Substitutions in a minibinder against a Vagococcus recombinase

The target was a recombinase family protein from an uncultured Vagococcus species.

Target sequence: MTVFGYARKDYPSQIAIQLNKLMTYNCEKVFVENQSFNEESELKEVLGELRQKDVLVVDSLAVFGKRIKKLTELLKMLEKRQIRLISVTEALDTMEPWSFATTAEVLCSVDSECQSQYTKERLAISKSNGQHLGRPTIKRQTIEEIQRLHHQHKLNYREISLACGVSLGSVHKYISYDLAQESQ

Starting binder: HRLSIEERLELARREARRALAADPDADRSPPTFKLTPRGVRVEHNGSPSNKRAAYRGLLVLLRQ

The predicted pose of the binder on its target:
Amino acid sequence: MTVFGYARKDYPSQIAIQLNKLMTYNCEKVFVENQSFNEESELKEVLGELRQKDVLVVDSLAVFGKRIKKLTELLKMLEKRQIRLISVTEALDTMEPWSFATTAEVLCSVDSECQSQYTKERLAISKSNGQHLGRPTIKRQTIEEIQRLHHQHKLNYREISLACGVSLGSVHKYISYDLAQESQ
Amino acid sequence: HRLSIEERLELARREARRALAADPDADRSPPTFKLTPRGVRVEHNGSPSNKRAAYRGLLVLLRQ
Repeated sequence: MTVFGYARKDYPSQIAIQLNKLMTYNCEKVFVENQSFNEESELKEVLGELRQKDVLVVDSLAVFGKRIKKLTELLKMLEKRQIRLISVTEALDTMEPWSFATTAEVLCSVDSECQSQYTKERLAISKSNGQHLGRPTIKRQTIEEIQRLHHQHKLNYREISLACGVSLGSVHKYISYDLAQESQ
Repeated sequence: HRLSIEERLELARREARRALAADPDADRSPPTFKLTPRGVRVEHNGSPSNKRAAYRGLLVLLRQ
């Protein structure tokens, strides 16, 4: 019986937090994905080293980066191979009985988190590819005014929102927007 | 200043050696680190000192 750890750098949580949790399980081998959210090269390697009655430990089911269909396929494969899965955040241990409702709730929560992360990754890729999705939806003049009011006049976010005619969400978004990186 | 792959591995190995040296009962076999194209791996011998050394070294590798 060998205990393996699998983690993903800074998803769903900071890697140091994930490793602190894994440390309590005496993981002899730890594999860490250090690339994009949907990368799984280290997962394939750990699955190739796992044997019957081995243990796989993760911080959360979300580390697999899999939507519910593929996540379910992975869980079925681990069960068929008699590999114990422990997921710390969900308090999941496949050697313990599961309620149907609790299992469904956990899987839906993980799927929602995965969908949210895919959306974030797709938006980031579109931005880097110059598809203009990364351009501000409000005028540059307004962004400059938001930052000027905050920096020079010390207005709070609500005051800036009223003065510029934009939502509080837009103020929060654009107060930290780096105009120097964009054009200067 | 950017570090090469070999320099990063050496920093991780140095951190692991410091952790082992701090424990007079530590096994002298250091943990093994590997950089892959898309990830990082560590293997330790299961002793408490080796595990601590492995995790400290792994964190050094992942801070880049």

Every structure and effect described here came from computational prediction, not from measurement.

What His44→Asn did, in essence, was boost predicted binding. In this binder loop, histidine had hydrogen-bonded to the backbone of target Cys27 and paired its own backbone with that of Glu28. Asparagine kept those bonds and still touched Glu28, but no longer leaned on Cys27. A smaller polar side chain may have fitted more easily, though the contacts showed no clear gain. This variant became the parent, the design on which further substitutions were made.

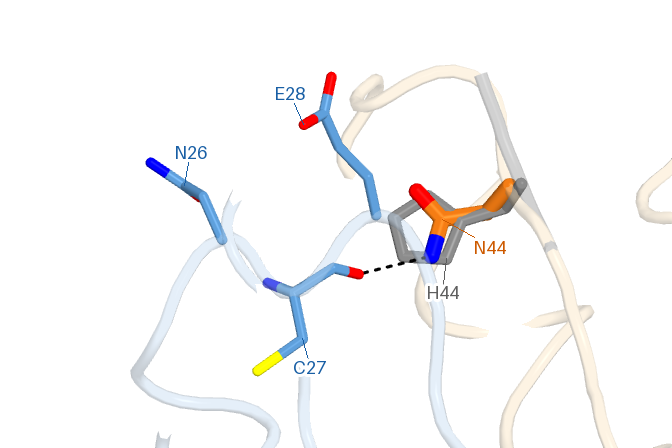
His44→Asn beside target Asn26, Cys27 and Glu28, with the old side chain gray, the new one orange and target residues blue. Dashes in these pictures mark polar contacts in a single prediction; only those that persist from model to model count as bonds in the text.

According to the prediction, the Tyr55→Thr variant bound worse than the parent. Tyr55, on the binder's second helix, had rested against target Met23. Threonine touched Leu19 as well, but binder Asn44 and Lys51 lost their hydrogen bonds to target Cys27 and Asn26. A short, β-branched residue probably covered this hydrophobic surface less well than a ring, and it is also less suited to a helix. Tyrosine stayed.

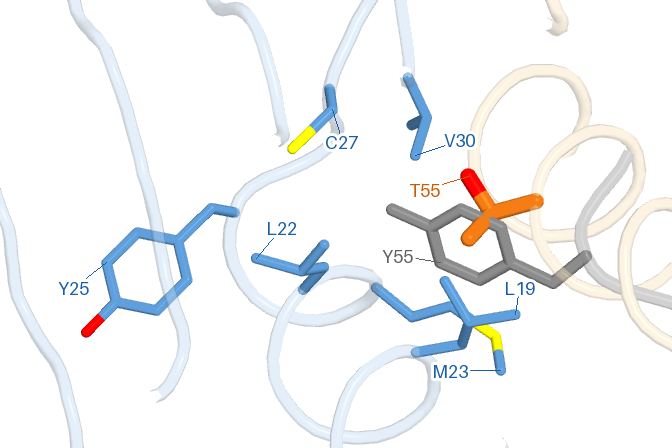
Tyr55→Thr with target Leu19, Leu22, Met23, Tyr25, Cys27 and Val30.

With Arg41→Trp, predicted binding fell sharply. From the binder's second strand, arginine had lain against target Phe31 and formed salt bridges with Glu42 and Glu45. Tryptophan is bulky and has no charge to offer those glutamates, which may explain why the variant could not be placed reliably on the target. It was discarded.

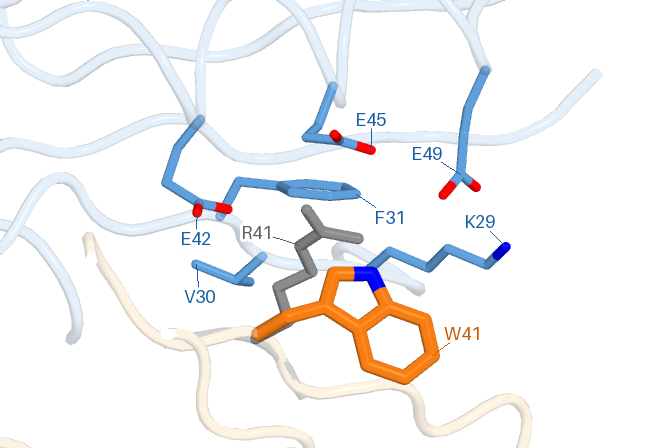
Arg41→Trp with target Lys29, Val30, Phe31, Glu42, Glu45 and Glu49.

Val42→Leu appeared highly detrimental to modelled binding. On the same binder strand, both residues made a backbone hydrogen bond with target Val30 and touched its side chain, so the local contacts did not explain the drop. Nearby, binder Asn44 and Lys51 lost their bonds to target Cys27 and Asn26. Leucine, longer and less inclined to form a strand, may have nudged this region out of place. Valine was retained.

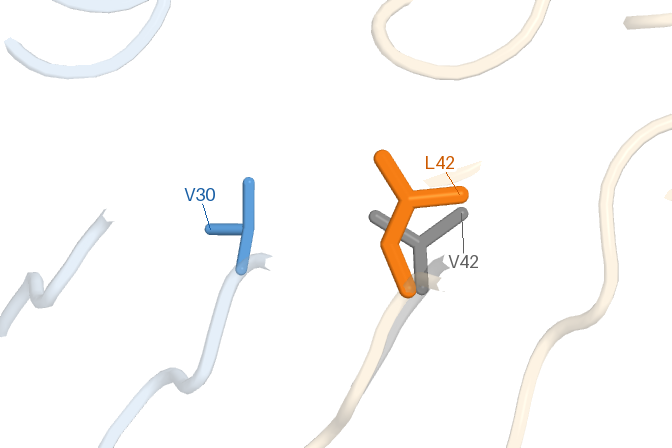
Val42→Leu beside target Val30.

The effect of Asn44→Asp was to reduce predicted binding severely. The binder loop kept its backbone pairing with target Glu28 but lost the hydrogen bond to the Cys27 backbone. Aspartate has nearly the shape of asparagine, yet it lacks the amide's hydrogen bond donor and brings a negative charge, which Glu28 probably repelled. The parent kept Asn44.

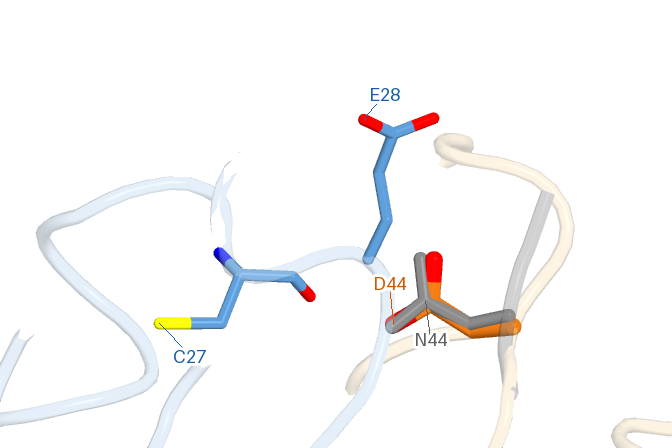
Asn44→Asp beside target Cys27 and Glu28.

The Glu43→Arg + Leu62→Ala variant was predicted to bind far worse than the parent. On the binder strand, Glu43 had formed a salt bridge with target Lys29, whereas arginine set like charges side by side. Near the end of the binder's second helix, Leu62 had touched target Ile15, Val32 and Asn34 and made a backbone hydrogen bond to Lys9. Alanine reached only Ile15. Either change could have been costly, and neither was kept.

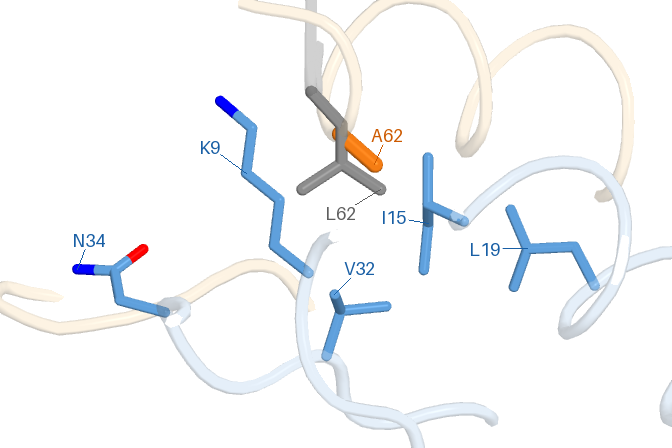
Leu62→Ala with target Lys9, Ile15, Leu19, Val32 and Asn34.

Modelled binding after Arg41→Asp was greatly reduced, and no dependable arrangement of the complex emerged. A short acid had replaced the long, positive binder side chain that ran past target Phe31 to Glu42 and Glu45. Attraction to those glutamates presumably became repulsion, so arginine remained.

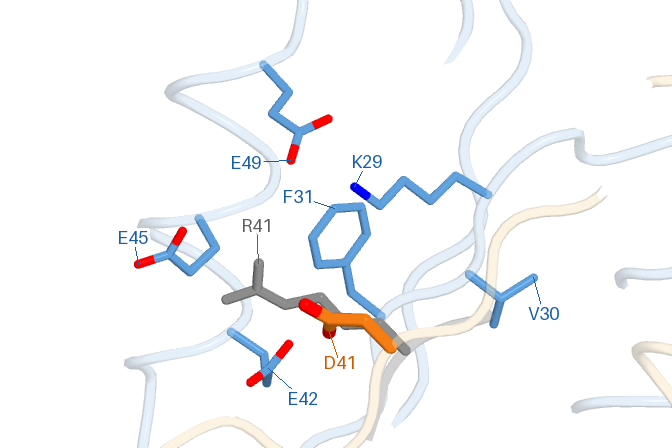
Arg41→Asp with target Lys29, Val30, Phe31, Glu42, Glu45 and Glu49.

Pro37→His appeared harmful to predicted binding. Proline, in the loop leading into the binder's second strand, had only grazed target Gln35. With histidine, the backbone hydrogen-bonded to Gln35, but binder Thr36 lost its bond to target Glu42. Proline's rigidity may have mattered more than its contacts, by holding the loop in shape. It was left in place.

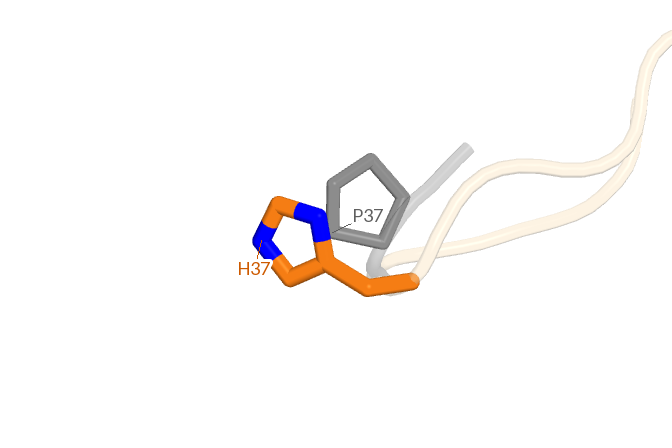
Pro37→His, with no target residue near enough to be drawn.

What Arg38→Ser + Lys51→Met did was improve predicted binding. Arg38, in that same binder loop, had made a salt bridge with target Glu39 and touched Gln35 and Ser41. Serine gave these up, though it still touched Glu39 and kept the backbone pairing with Asn34, and it gained a hydrogen bond to Glu42. On the binder's second helix, Lys51 had hydrogen-bonded to target Asn26, while methionine nestled against Met23 and Asn26. Binder Val40 also closed onto target Val32. A short hydrogen bond donor and an added nonpolar surface were both plausible benefits, but their shares could not be separated. Both substitutions entered the parent.

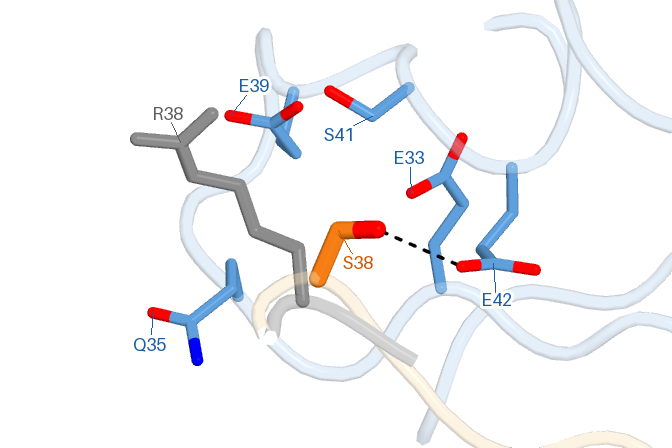
Arg38→Ser with target Glu33, Gln35, Glu39, Ser41 and Glu42.

According to the prediction, the Glu43→Phe variant bound better than the parent. In this parent, binder Glu43 had touched target Lys29 without forming a salt bridge. Phenylalanine lay against both Lys29 and Phe31, and binder Met51 gained contact with target Cys27. The carbon chain of a lysine and an aromatic ring both offer nonpolar surface, and covering it apparently outweighed the hydrogen bonds that binder Asn44 lost to the target backbone. Phe43 was carried forward.

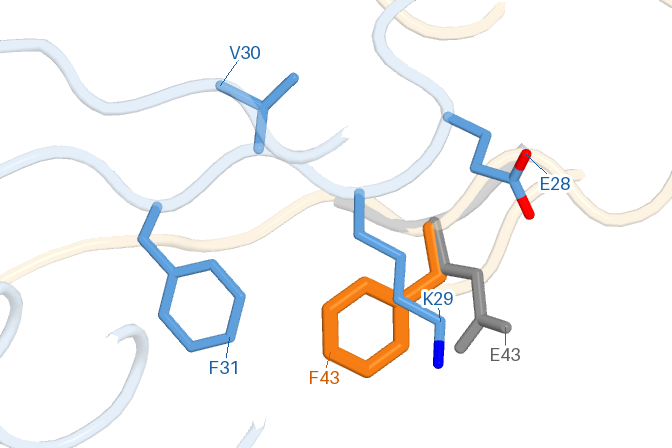
Glu43→Phe with target Glu28, Lys29, Val30 and Phe31.

After Phe43→Met, predicted binding was about the same. Methionine stayed against target Lys29 but did not reach Phe31, while binder Met51 picked up target Val30. The tie suggested that nonpolar character mattered more at this strand position than ring-to-ring contact. The parent kept phenylalanine.

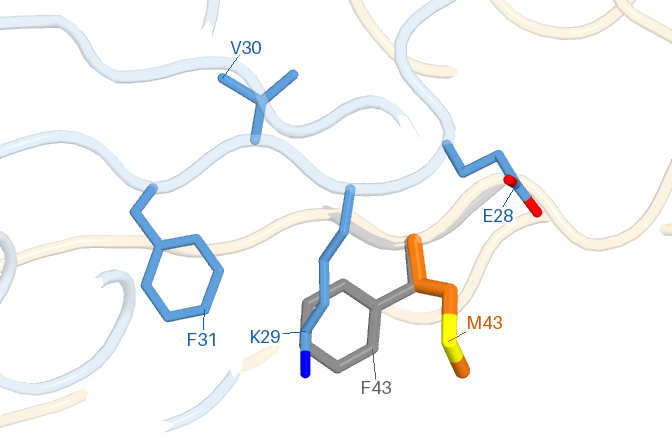
Phe43→Met with target Glu28, Lys29, Val30 and Phe31.

Val40→Pro appeared very damaging to modelled binding, and the prediction settled on no trustworthy complex. Binder Val40 had touched target Val32 and hydrogen-bonded to it, backbone to backbone. Proline has no backbone NH to donate and fits poorly in a strand, so it probably disrupted the pairing between the two proteins. Valine stayed.

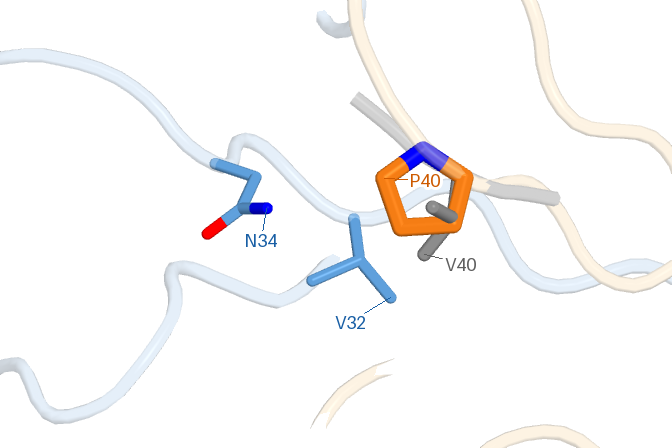
Val40→Pro laid onto the parent's pose, beside target Val32 and Asn34.

The net effect of Thr36→His + Arg41→Phe was a steep fall in predicted binding. On the binder's first strand, histidine preserved the hydrogen bond that threonine had made to target Glu42 and also pressed against that residue. Phe41 touched target Lys29 and Phe31 but lost arginine's salt bridge to Glu42 and its contact with Glu45, and binder Phe43 came away from Phe31. Earlier results made the missing arginine the likelier cause, although His36 was not tested alone. Both substitutions were dropped.

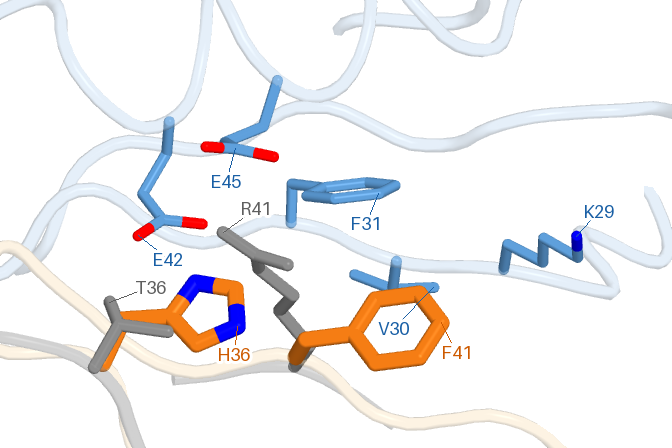
Arg41→Phe and Thr36→His with target Lys29, Val30, Phe31, Glu42 and Glu45.

The Asn44→Tyr variant was computed to bind far worse than the parent. In the binder loop, tyrosine kept the contacts with target Glu28, touched Cys27 and restored the hydrogen bond to its backbone, while binder Met51 lost contact with Cys27. That bond was evidently no guarantee of a good result. The ring may have crowded the site, which would also fit the earlier preference for asparagine over histidine. Asn44 was retained.

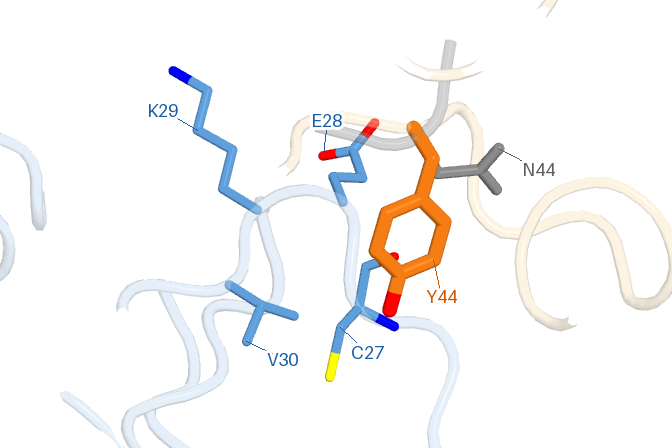
Asn44→Tyr with target Cys27, Glu28, Lys29 and Val30.

Predicted binding after Arg41→Tyr was much reduced. Tyrosine still lay against target Phe31, but the salt bridge to Glu42 and the contact with Glu45 were gone. Every replacement at this binder position had removed the positive charge and fared badly, suggesting that covering Phe31 was not enough. Arginine stayed.

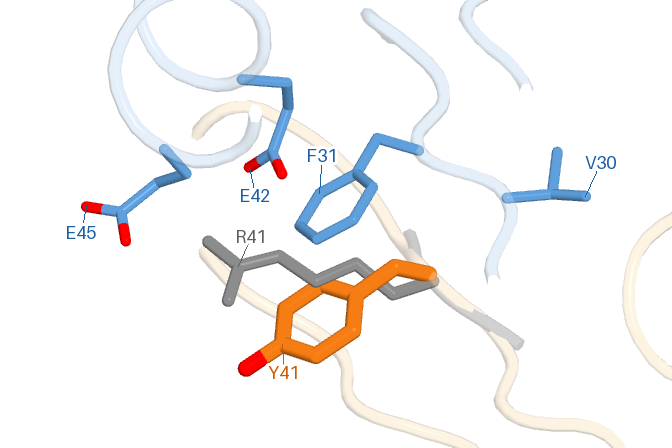
Arg41→Tyr with target Val30, Phe31, Glu42 and Glu45.

The best design carried Arg38→Ser + Glu43→Phe + His44→Asn + Lys51→Met. It was predicted to bind far better than the starting binder, with a confidently modelled interface.

Final binder: HRLSIEERLELARREARRALAADPDADRSPPTFKLTPSGVRVFNNGSPSNMRAAYRGLLVLLRQ

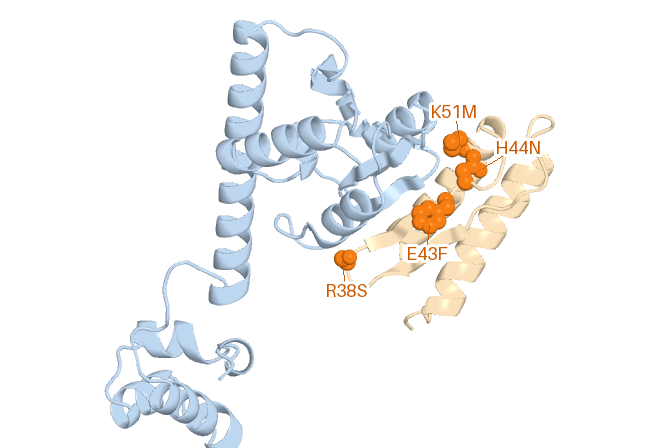
The final complex, with the target pale blue, the binder pale orange and the side chains that differ from the start as orange spheres.

Overall, the predictions favored a binder strand and its flanking loops paired with the target backbone at Glu28, Val30, Val32 and Asn34. Within that strand they favored valines at binder positions 40 and 42, arginine at 41 facing target Phe31, Glu42 and Glu45, and a nonpolar residue such as phenylalanine or methionine at 43 against target Lys29. Around it they preferred proline at binder position 37 and a small, neutral amide at 44. Serine at 38 and methionine at 51 were favored as a pair.

The binder's second helix supplied the rest of the modelled interface, with Tyr55, Leu58, Leu59 and Leu62 covering a hydrophobic patch that included target Ile15, Leu19, Met23, Val30 and Val32. Of these binder residues, only Tyr55 was tested alone, and it fared better than threonine. The changes to avoid in the binder, as far as the predictions went, were removing the charge at 41, putting proline at 40 or leucine at 42, placing an acid or a large ring at 44, and combining arginine at 43 with alanine at 62.